The target is a thioredoxin domain-containing protein from Bacillaceae. Its binding site is a largely hydrophobic stretch of helix, together with neighboring loops and the start of another helix.

Target sequence: MNNQTTINKAIYTFTPLCGTCQLAGKMLDIAKEVLPNASLEKVNLNYAKELAEEYQIQSVPCLILIKDNQPIEKIYAFHSVPYLVDQLKRITE

The starting design, a 90-residue minibinder: GKKKEEDDEELKKRIKELVYIFKELIDLFDDDDEENLKFIEPVIRYLFREFREIYRKVPEGKRPKVIKYLRILYKLEKKVKEKLREIRKQ

Structure prediction before any mutation:
Amino acid sequence: MNNQTTINKAIYTFTPLCGTCQLAGKMLDIAKEVLPNASLEKVNLNYAKELAEEYQIQSVPCLILIKDNQPIEKIYAFHSVPYLVDQLKRITE
Amino acid sequence: GKKKEEDDEELKKRIKELVYIFKELIDLFDDDDEENLKFIEPVIRYLFREFREIYRKVPEGKRPKVIKYLRILYKLEKKVKEKLREIRKQ
């Protein structure tokens, strides 16, 4: 195939007025420190409405897992730092 | 020695991170919003488990402060469960 890039990454979507997003983002930062090779992008949905339509994002915070260019999961409940580490492993290992 | 100082710094860093999460969780609880309460309920249980492990690792003189967090988290989980139960009855 003439496509040259396989994308494995997590996309964390938030807005500044989202009350739970500060908590979720901090927990995700800690998980990223545990798994520093994980590809994690943080996106303010106020400036990325096309992303919300593409992935049909229902609310923020949302963590989108992409493996081999395919969205494999949308996560809205963050639970714990160990849970987030396990999710990040799915697109890192 | 140097290994003991590194372990102590790692513990301090972890405590700082957990306290930050705790403070954000309290702010969300004070907002008294159903979506916030649903979001934080599992996080309360996570923090409780983490502070129990911290209790075992800190020097005896620091244990009273950790117990304070544990007591607050216990009461908070009970209150969150009660509030969510009341909302679902309506």
């Amino acid at each position: 195939m003439n496509n040259q890039t396989t994308i494995n990454k997590a996309i964390y979507t938030f807005t500044p007025l989202c009350g739970t997003c500060q908590l979720a983002g901090k927990m995700l930062d800690i998980a990223k420190e545990v798994l520093p090779n994980a590809s994690l992008e943080k996106v303010n949905l106020n400036y990325a409405k096309e992303l919300a339509e593409e992935y049909q994002i229902q609310s923020v915070p949302c963590l989108i897992l992409i493996k081999d260019n395919q969205p494999i999961e949308k996560i809205y409940a963050f639970h714990s730092v160990p849970y987030l580490v396990d999710q990040l492993k799915r697109i890192t290992e | 020695g140097k290994k003991k100082e590194e372990d102590d710094e790692e513990l301090k860093k972890r405590i700082k991170e957990l306290v930050y999460i705790f403070k954000e969780l309290i702010d969300l609880f004070d907002d008294d919003d159903e979506e916030n309460l649903k979001f934080i309920e599992p996080v309360i249980r996570y923090l409780f488990r983490e502070f129990r492990e911290i209790y075992r690792k800190v020097p005896e003189g620091k244990r009273p402060k950790v117990i304070k967090y544990l007591r607050i988290l216990y009461k908070l989980e009970k209150k969150v469960k009660e509030k969510l139960r009341e909302i679902r009855k309506q």

All structures and outcomes here are computed, with each effect judged by comparing predicted interfaces, and nothing is measured.

The binder's first helix runs along the target helix that carries T20, L23, K26, M27, I30 and E33. Its second helix meets part of the same surface and reaches the target's P61 and the segment from F78 to P82. Replacements always refer to the binder. Each design is made from, and compared with, the best one so far, called the reference, which is initially the starting design.

The first design, N36K/F39L, ranks far lower than the reference. Binder N36 only grazes target T20, whereas the F39 ring sits among the target's T20, L23, A24, P61 and F78. The variant has no reliable pose. Leucine may be too small to fill the ring's place, although the new lysine could also contribute.

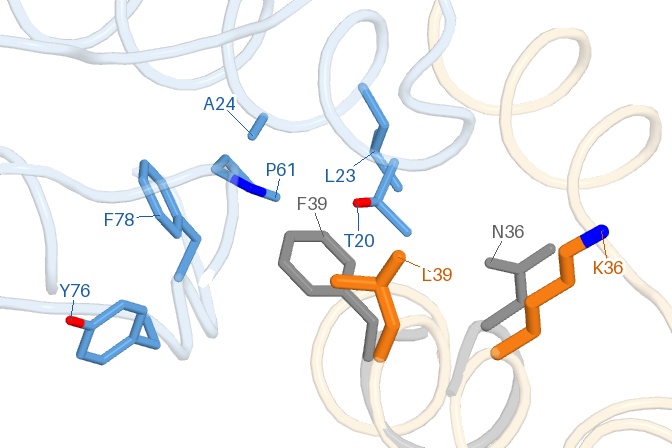
F39L and N36K, overlaid on the reference pose near target T20, L23, P61 and F78, with old side chains gray, new ones orange and target residues blue. Each close-up shows one of several predicted models, with close polar atoms joined by dashes; the description keeps to bonds found in a majority of the models.

With Y20S/Y46L, predicted binding is much weaker. In the reference, binder Y20 lies against target K26, and Y46 covers target S80, V81 and P82. Aromatic rings offer broad surfaces to a lysine's carbon chain or a proline ring. Removing both plausibly explains why the model no longer settles on a pose.

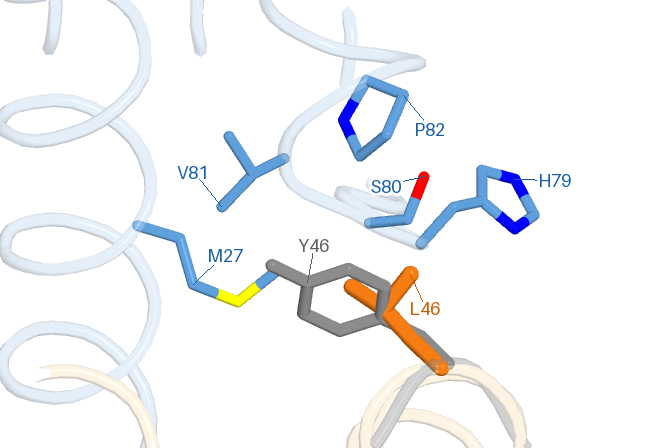
Y46L, overlaid on the reference pose beside target S80, V81 and P82.

F39T/P42A comes out far behind in the prediction, and the binder docks differently. Its T39 meets target V81 and P82, away from the site F39 occupied. Binder P42 rested on target H79, while A42 merely brushes I30, E33 and V34. The smaller side chains appear unable to hold the original arrangement.

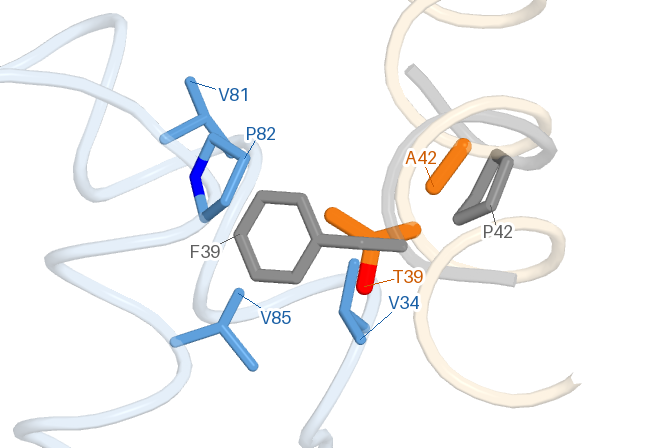
F39T and P42A near target V34, V81 and P82, with the old binder laid onto the new pose.

The calculation strongly disfavors E24Q/F39M. Binder E24, which leans on target L23, loses its charge, and the F39 ring becomes a flexible chain. No dependable pose emerges. Methionine is hydrophobic too, so shape may matter at position 39, but its effect cannot be separated from that of the glutamine.

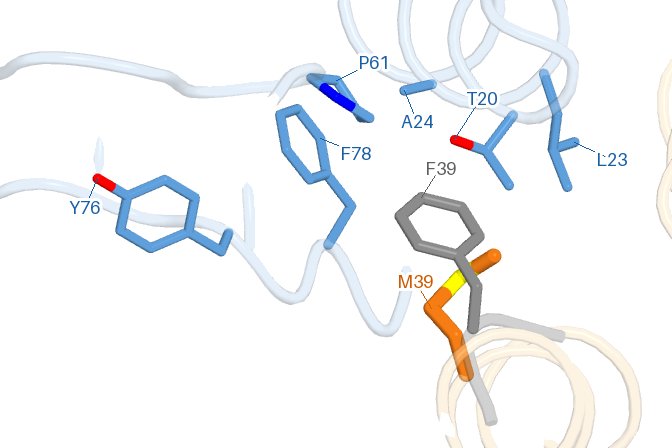
F39M, overlaid on the reference pose among target T20, L23, A24, P61 and F78.

L28Q/Y46S underperforms in silico. Binder L28 packed against target G19, T20 and L23, whereas Q28 meets Q22 and L23 and hydrogen bonds to the L23 backbone. Binder S46 bonds to the backbone of target H79 and touches S80, but gives up V81 and P82. Despite some added packing nearby, the salt bridge from binder K13 to target E33 also disappears. The new hydrogen bonds seem not to repay these losses.

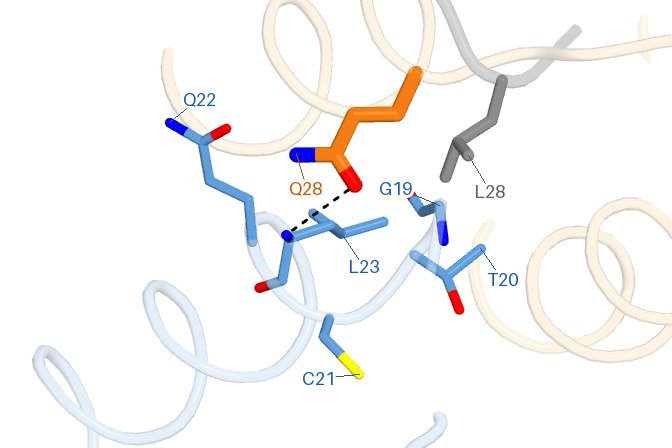
L28Q beside target G19, T20, Q22 and L23.

Next, E6M/V43N ranks much lower, with no trustworthy pose. Binder E6 has no lasting contact with the target, while V43 packs against target M27. The asparagine is therefore the likelier cause, since it puts a polar amide against a nonpolar side chain and is poorly suited to a helix.

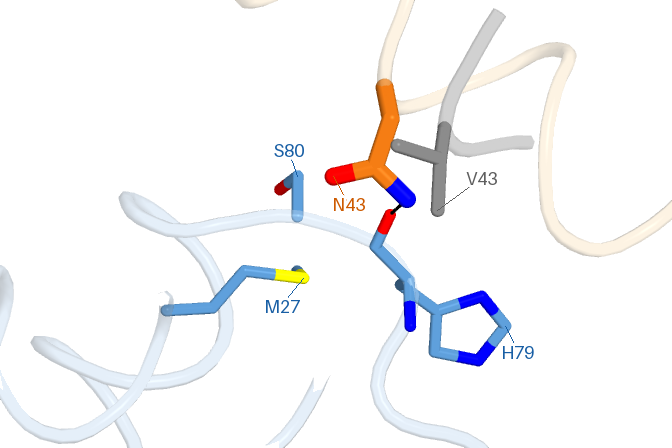
V43N near target M27, H79 and S80.

For I21L/L25Q, predicted binding is far weaker. Binder I21 lies across target L23, M27 and I30, and L25 makes no stable contact with the target. The variant cannot be placed with confidence. Either the altered branching at position 21 or the polar group one helical turn away could be responsible.

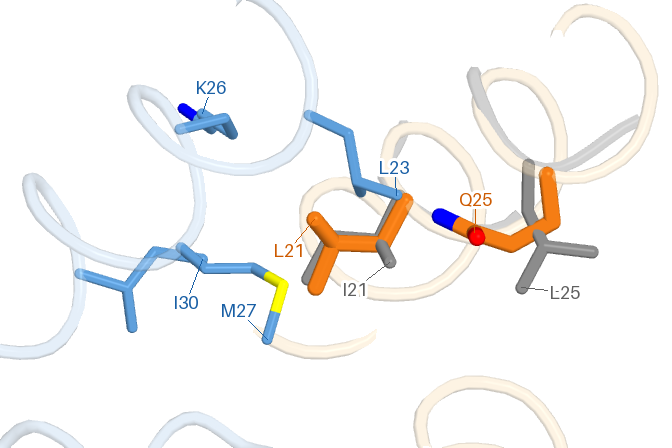
I21L and L25Q, overlaid on the reference pose near target L23, M27 and I30.

V43R/Y46K is heavily disfavored by the calculation. Long, positively charged side chains replace the binder valine on target M27 and the tyrosine over S80, V81 and P82. These surfaces offer no negative charge in return, which may be why no convincing pose is found.

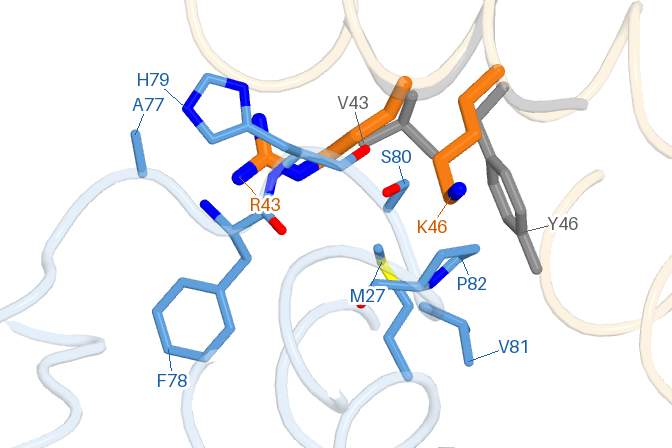
Y46K and V43R, overlaid on the reference pose near target M27 and H79 to P82.

L18M/I21L comes out ahead in the prediction and becomes the reference. Binder L21 keeps the isoleucine's contacts with target L23, M27 and I30 and also reaches K26. M18 just touches target I30, where L18 had no persistent contact, and binder N36 now packs against target T20. Fuller coverage of the target helix may explain the gain, though neither replacement can claim it alone. Since leucine is acceptable at 21 here, suspicion for the I21L/L25Q result shifts toward the glutamine.

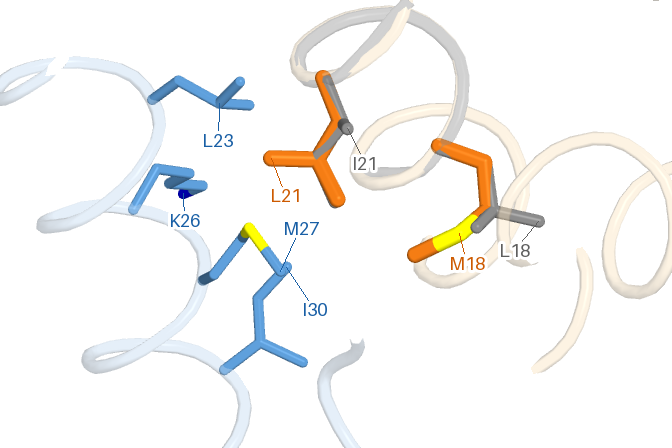
I21L and L18M beside target L23, K26, M27 and I30.

Against this reference, K13R/V43N underperforms badly in silico. Binder K13 formed a salt bridge with target E33, but R13 hardly reaches it despite carrying the same charge. Binder N43 still lies against target M27. A contact can persist while its chemistry worsens, and both the polar amide and the lost bridge may be costly.

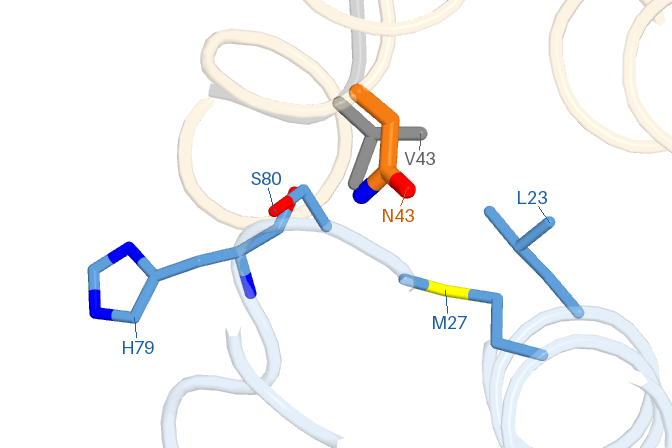
V43N beside target L23 and M27.

K13G/L28F ranks far below the reference. Glycine removes the bridge to target E33 and tends to loosen a helix. Binder F28 meets target G19 and Q22, abandoning the leucine's contacts with T20 and L23, although binder V43 now reaches L23. The ring may be too bulky to sit where leucine did.

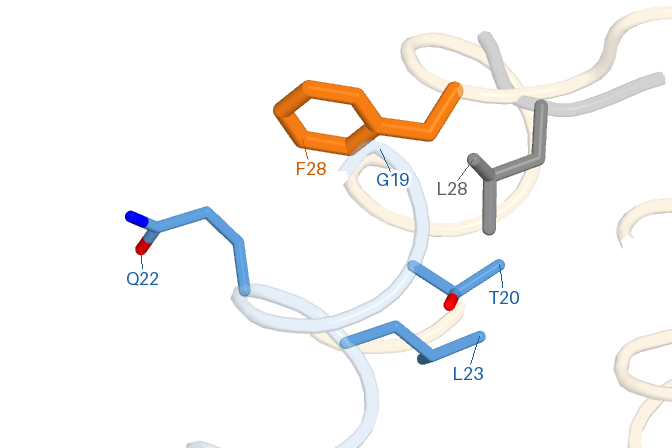
L28F near target G19, T20, Q22 and L23.

Predicted binding is much weaker for N36D/P42E. Binder D36 stays on target T20, E42 adds a hydrogen bond to target H79, and binder E24 gains a salt bridge with target K26. However, binder F39 loses target P61, and the K13 bridge to target E33 breaks. The interface seems to shift at a cost that the new polar contacts do not cover.

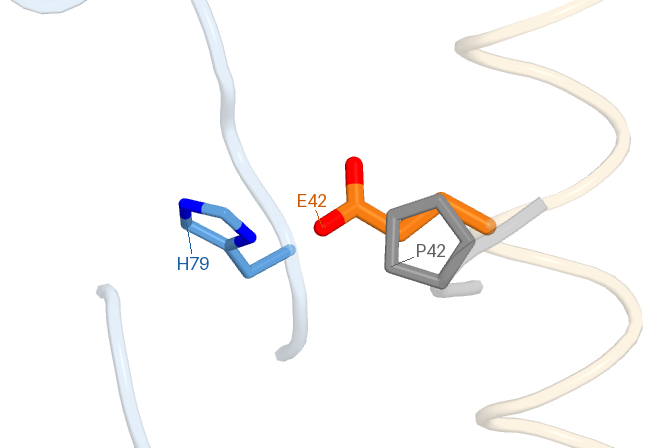
P42E beside target H79.

E17L/Y46R falls far behind in the prediction. Binder E17 packs against target I30 but sits near the like charge of E33, so leucine looks chemically reasonable there. Arginine, meanwhile, removes the binder's ring from target S80, V81 and P82. The model finds no reliable pose, and any benefit of L17 stays hidden.

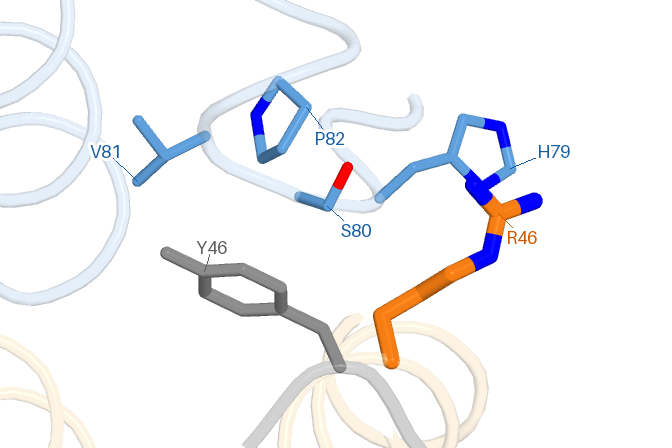
Y46R near target H79, S80, V81 and P82.

K13I/E24R ranks about level with the reference, which is retained. Binder I13 has no regular target contact, so the E33 bridge is gone. Binder R24 keeps the glutamate's contact with target L23 and adds packing and a hydrogen bond to Q22. Elsewhere, binder V43 gains target L23 and N36 loses T20. Gains and losses may cancel, but the bridge is evidently dispensable in this combination.

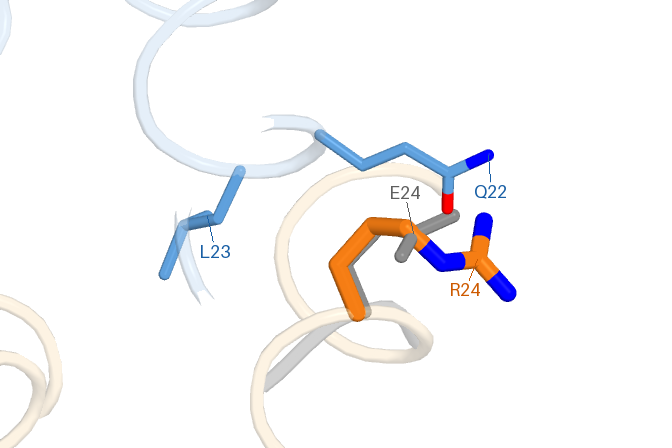
E24R beside target Q22 and L23.

L28A/I54L outperforms the reference in silico and takes its place. Binder A28 retains target T20 and L23 while releasing G19, and position 54 has no steady target contact before or after. Binder L25 and V43 now pack against target L23, as L21 leaves it. The small alanine may let both helices settle around L23, though an indirect effect of L54 is also possible.

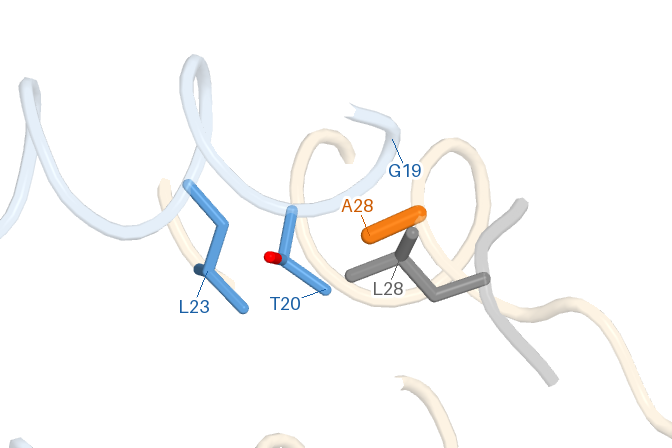
L28A beside target G19, T20 and L23.

F39H/V43A is strongly disfavored by the calculation. Histidine puts a smaller, more polar ring in the hydrophobic site of binder F39, and alanine shortens the side chain that touched target L23 and M27. Both probably erode the nonpolar center of the interface, and no credible pose remains.

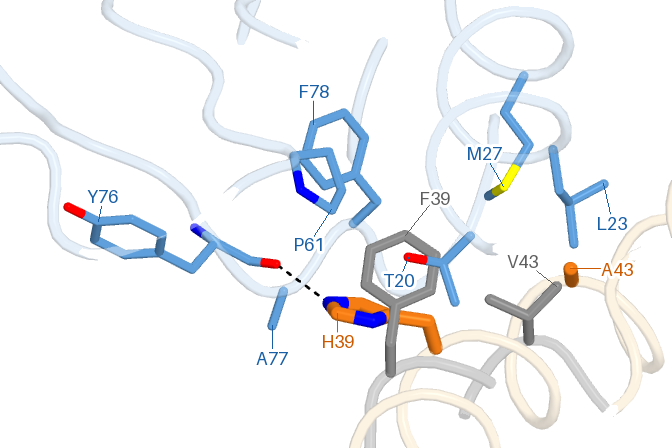
F39H and V43A near target T20, L23, M27, P61 and F78.

With L25I/A28R, predicted binding is far weaker and the pose is uncertain. In the reference, both binder positions touch target L23, and A28 also meets T20. Isoleucine moves the branch point toward the backbone, while arginine brings bulk and charge where a methyl group sufficed. Either could upset the fit.

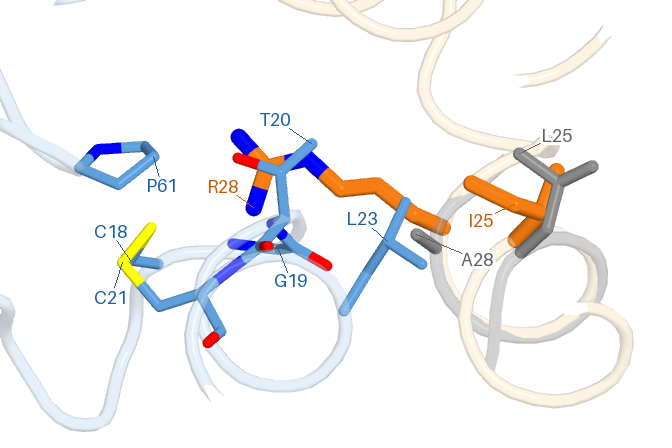
A28R and L25I, overlaid on the reference pose near target G19, T20 and L23.

L25F/F39L ranks much lower, again without a dependable pose. The binder gains a ring beside target L23 and loses the one that reached P61 and F78. Its overall composition is unchanged, which suggests that the placement of hydrophobic bulk matters.

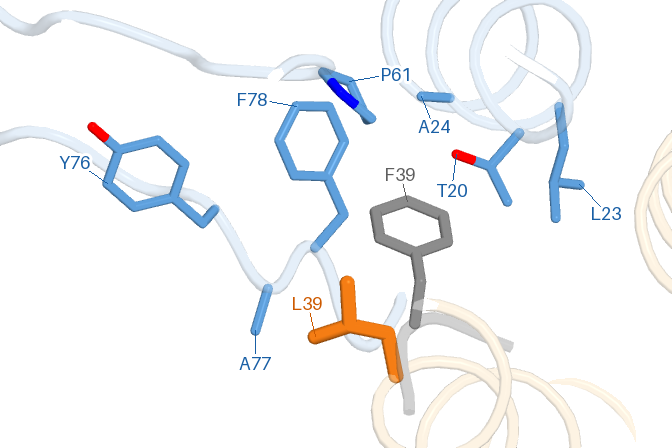
F39L, overlaid on the reference pose among target T20, L23, A24, P61 and F78.

L21V/A28L comes out far behind in the prediction. Binder V21 holds only target M27, losing K26 and I30. The restored L28 regains target G19, but binder L25 and V43 both lose L23. Valine appears too short for its position, and the return of leucine may undo the packing seen with alanine.

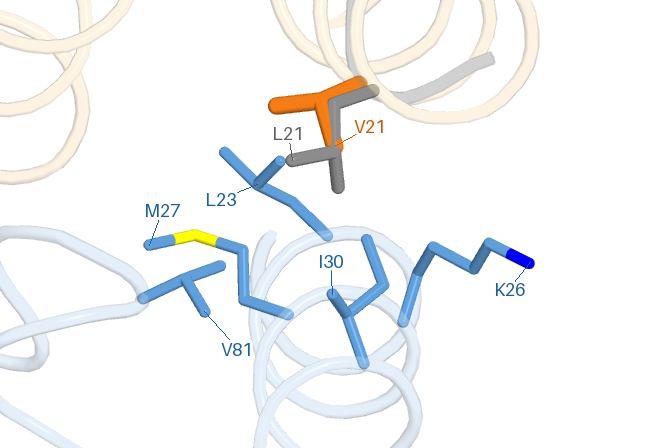
L21V near target K26, M27 and I30.

The best design overall therefore carries L18M/I21L/L28A/I54L. It ranks far higher than the start, and its predicted interface is confident.

Final sequence: GKKKEEDDEELKKRIKEMVYLFKELIDAFDDDDEENLKFIEPVIRYLFREFRELYRKVPEGKRPKVIKYLRILYKLEKKVKEKLREIRKQ

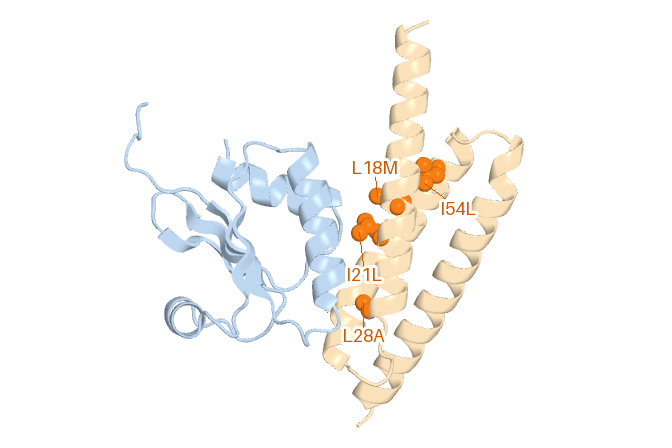
The final complex, with the target pale blue, the binder pale orange and side chains that differ from the start as orange spheres.

For this target, the predictions favor a closely fitted hydrophobic face, with the caution that every replacement was tested in a pair. On the binder's second helix, they favor phenylalanine at 39 among target T20, L23, A24, P61 and F78, valine at 43 against L23 and M27, and tyrosine at 46 over S80, V81 and P82. Every design that alters one of these positions ranks lower. On the first helix, the preferred combination is leucine at 21 across target K26, M27 and I30, leucine at 25 against L23, and a small alanine at 28 beside T20 and L23.

Around this center, the best design keeps binder Y20 on target K26, N36 on T20 and P42 on H79. The charged edge looks more adaptable, since binder K13 pairs with target E33 but can be given up when position 24 becomes arginine. The calculations argue against shrinking the central side chains at 21, 39, 43 and 46, making them polar or charged, crowding position 28, or trading nonpolar packing for extra hydrogen bonds.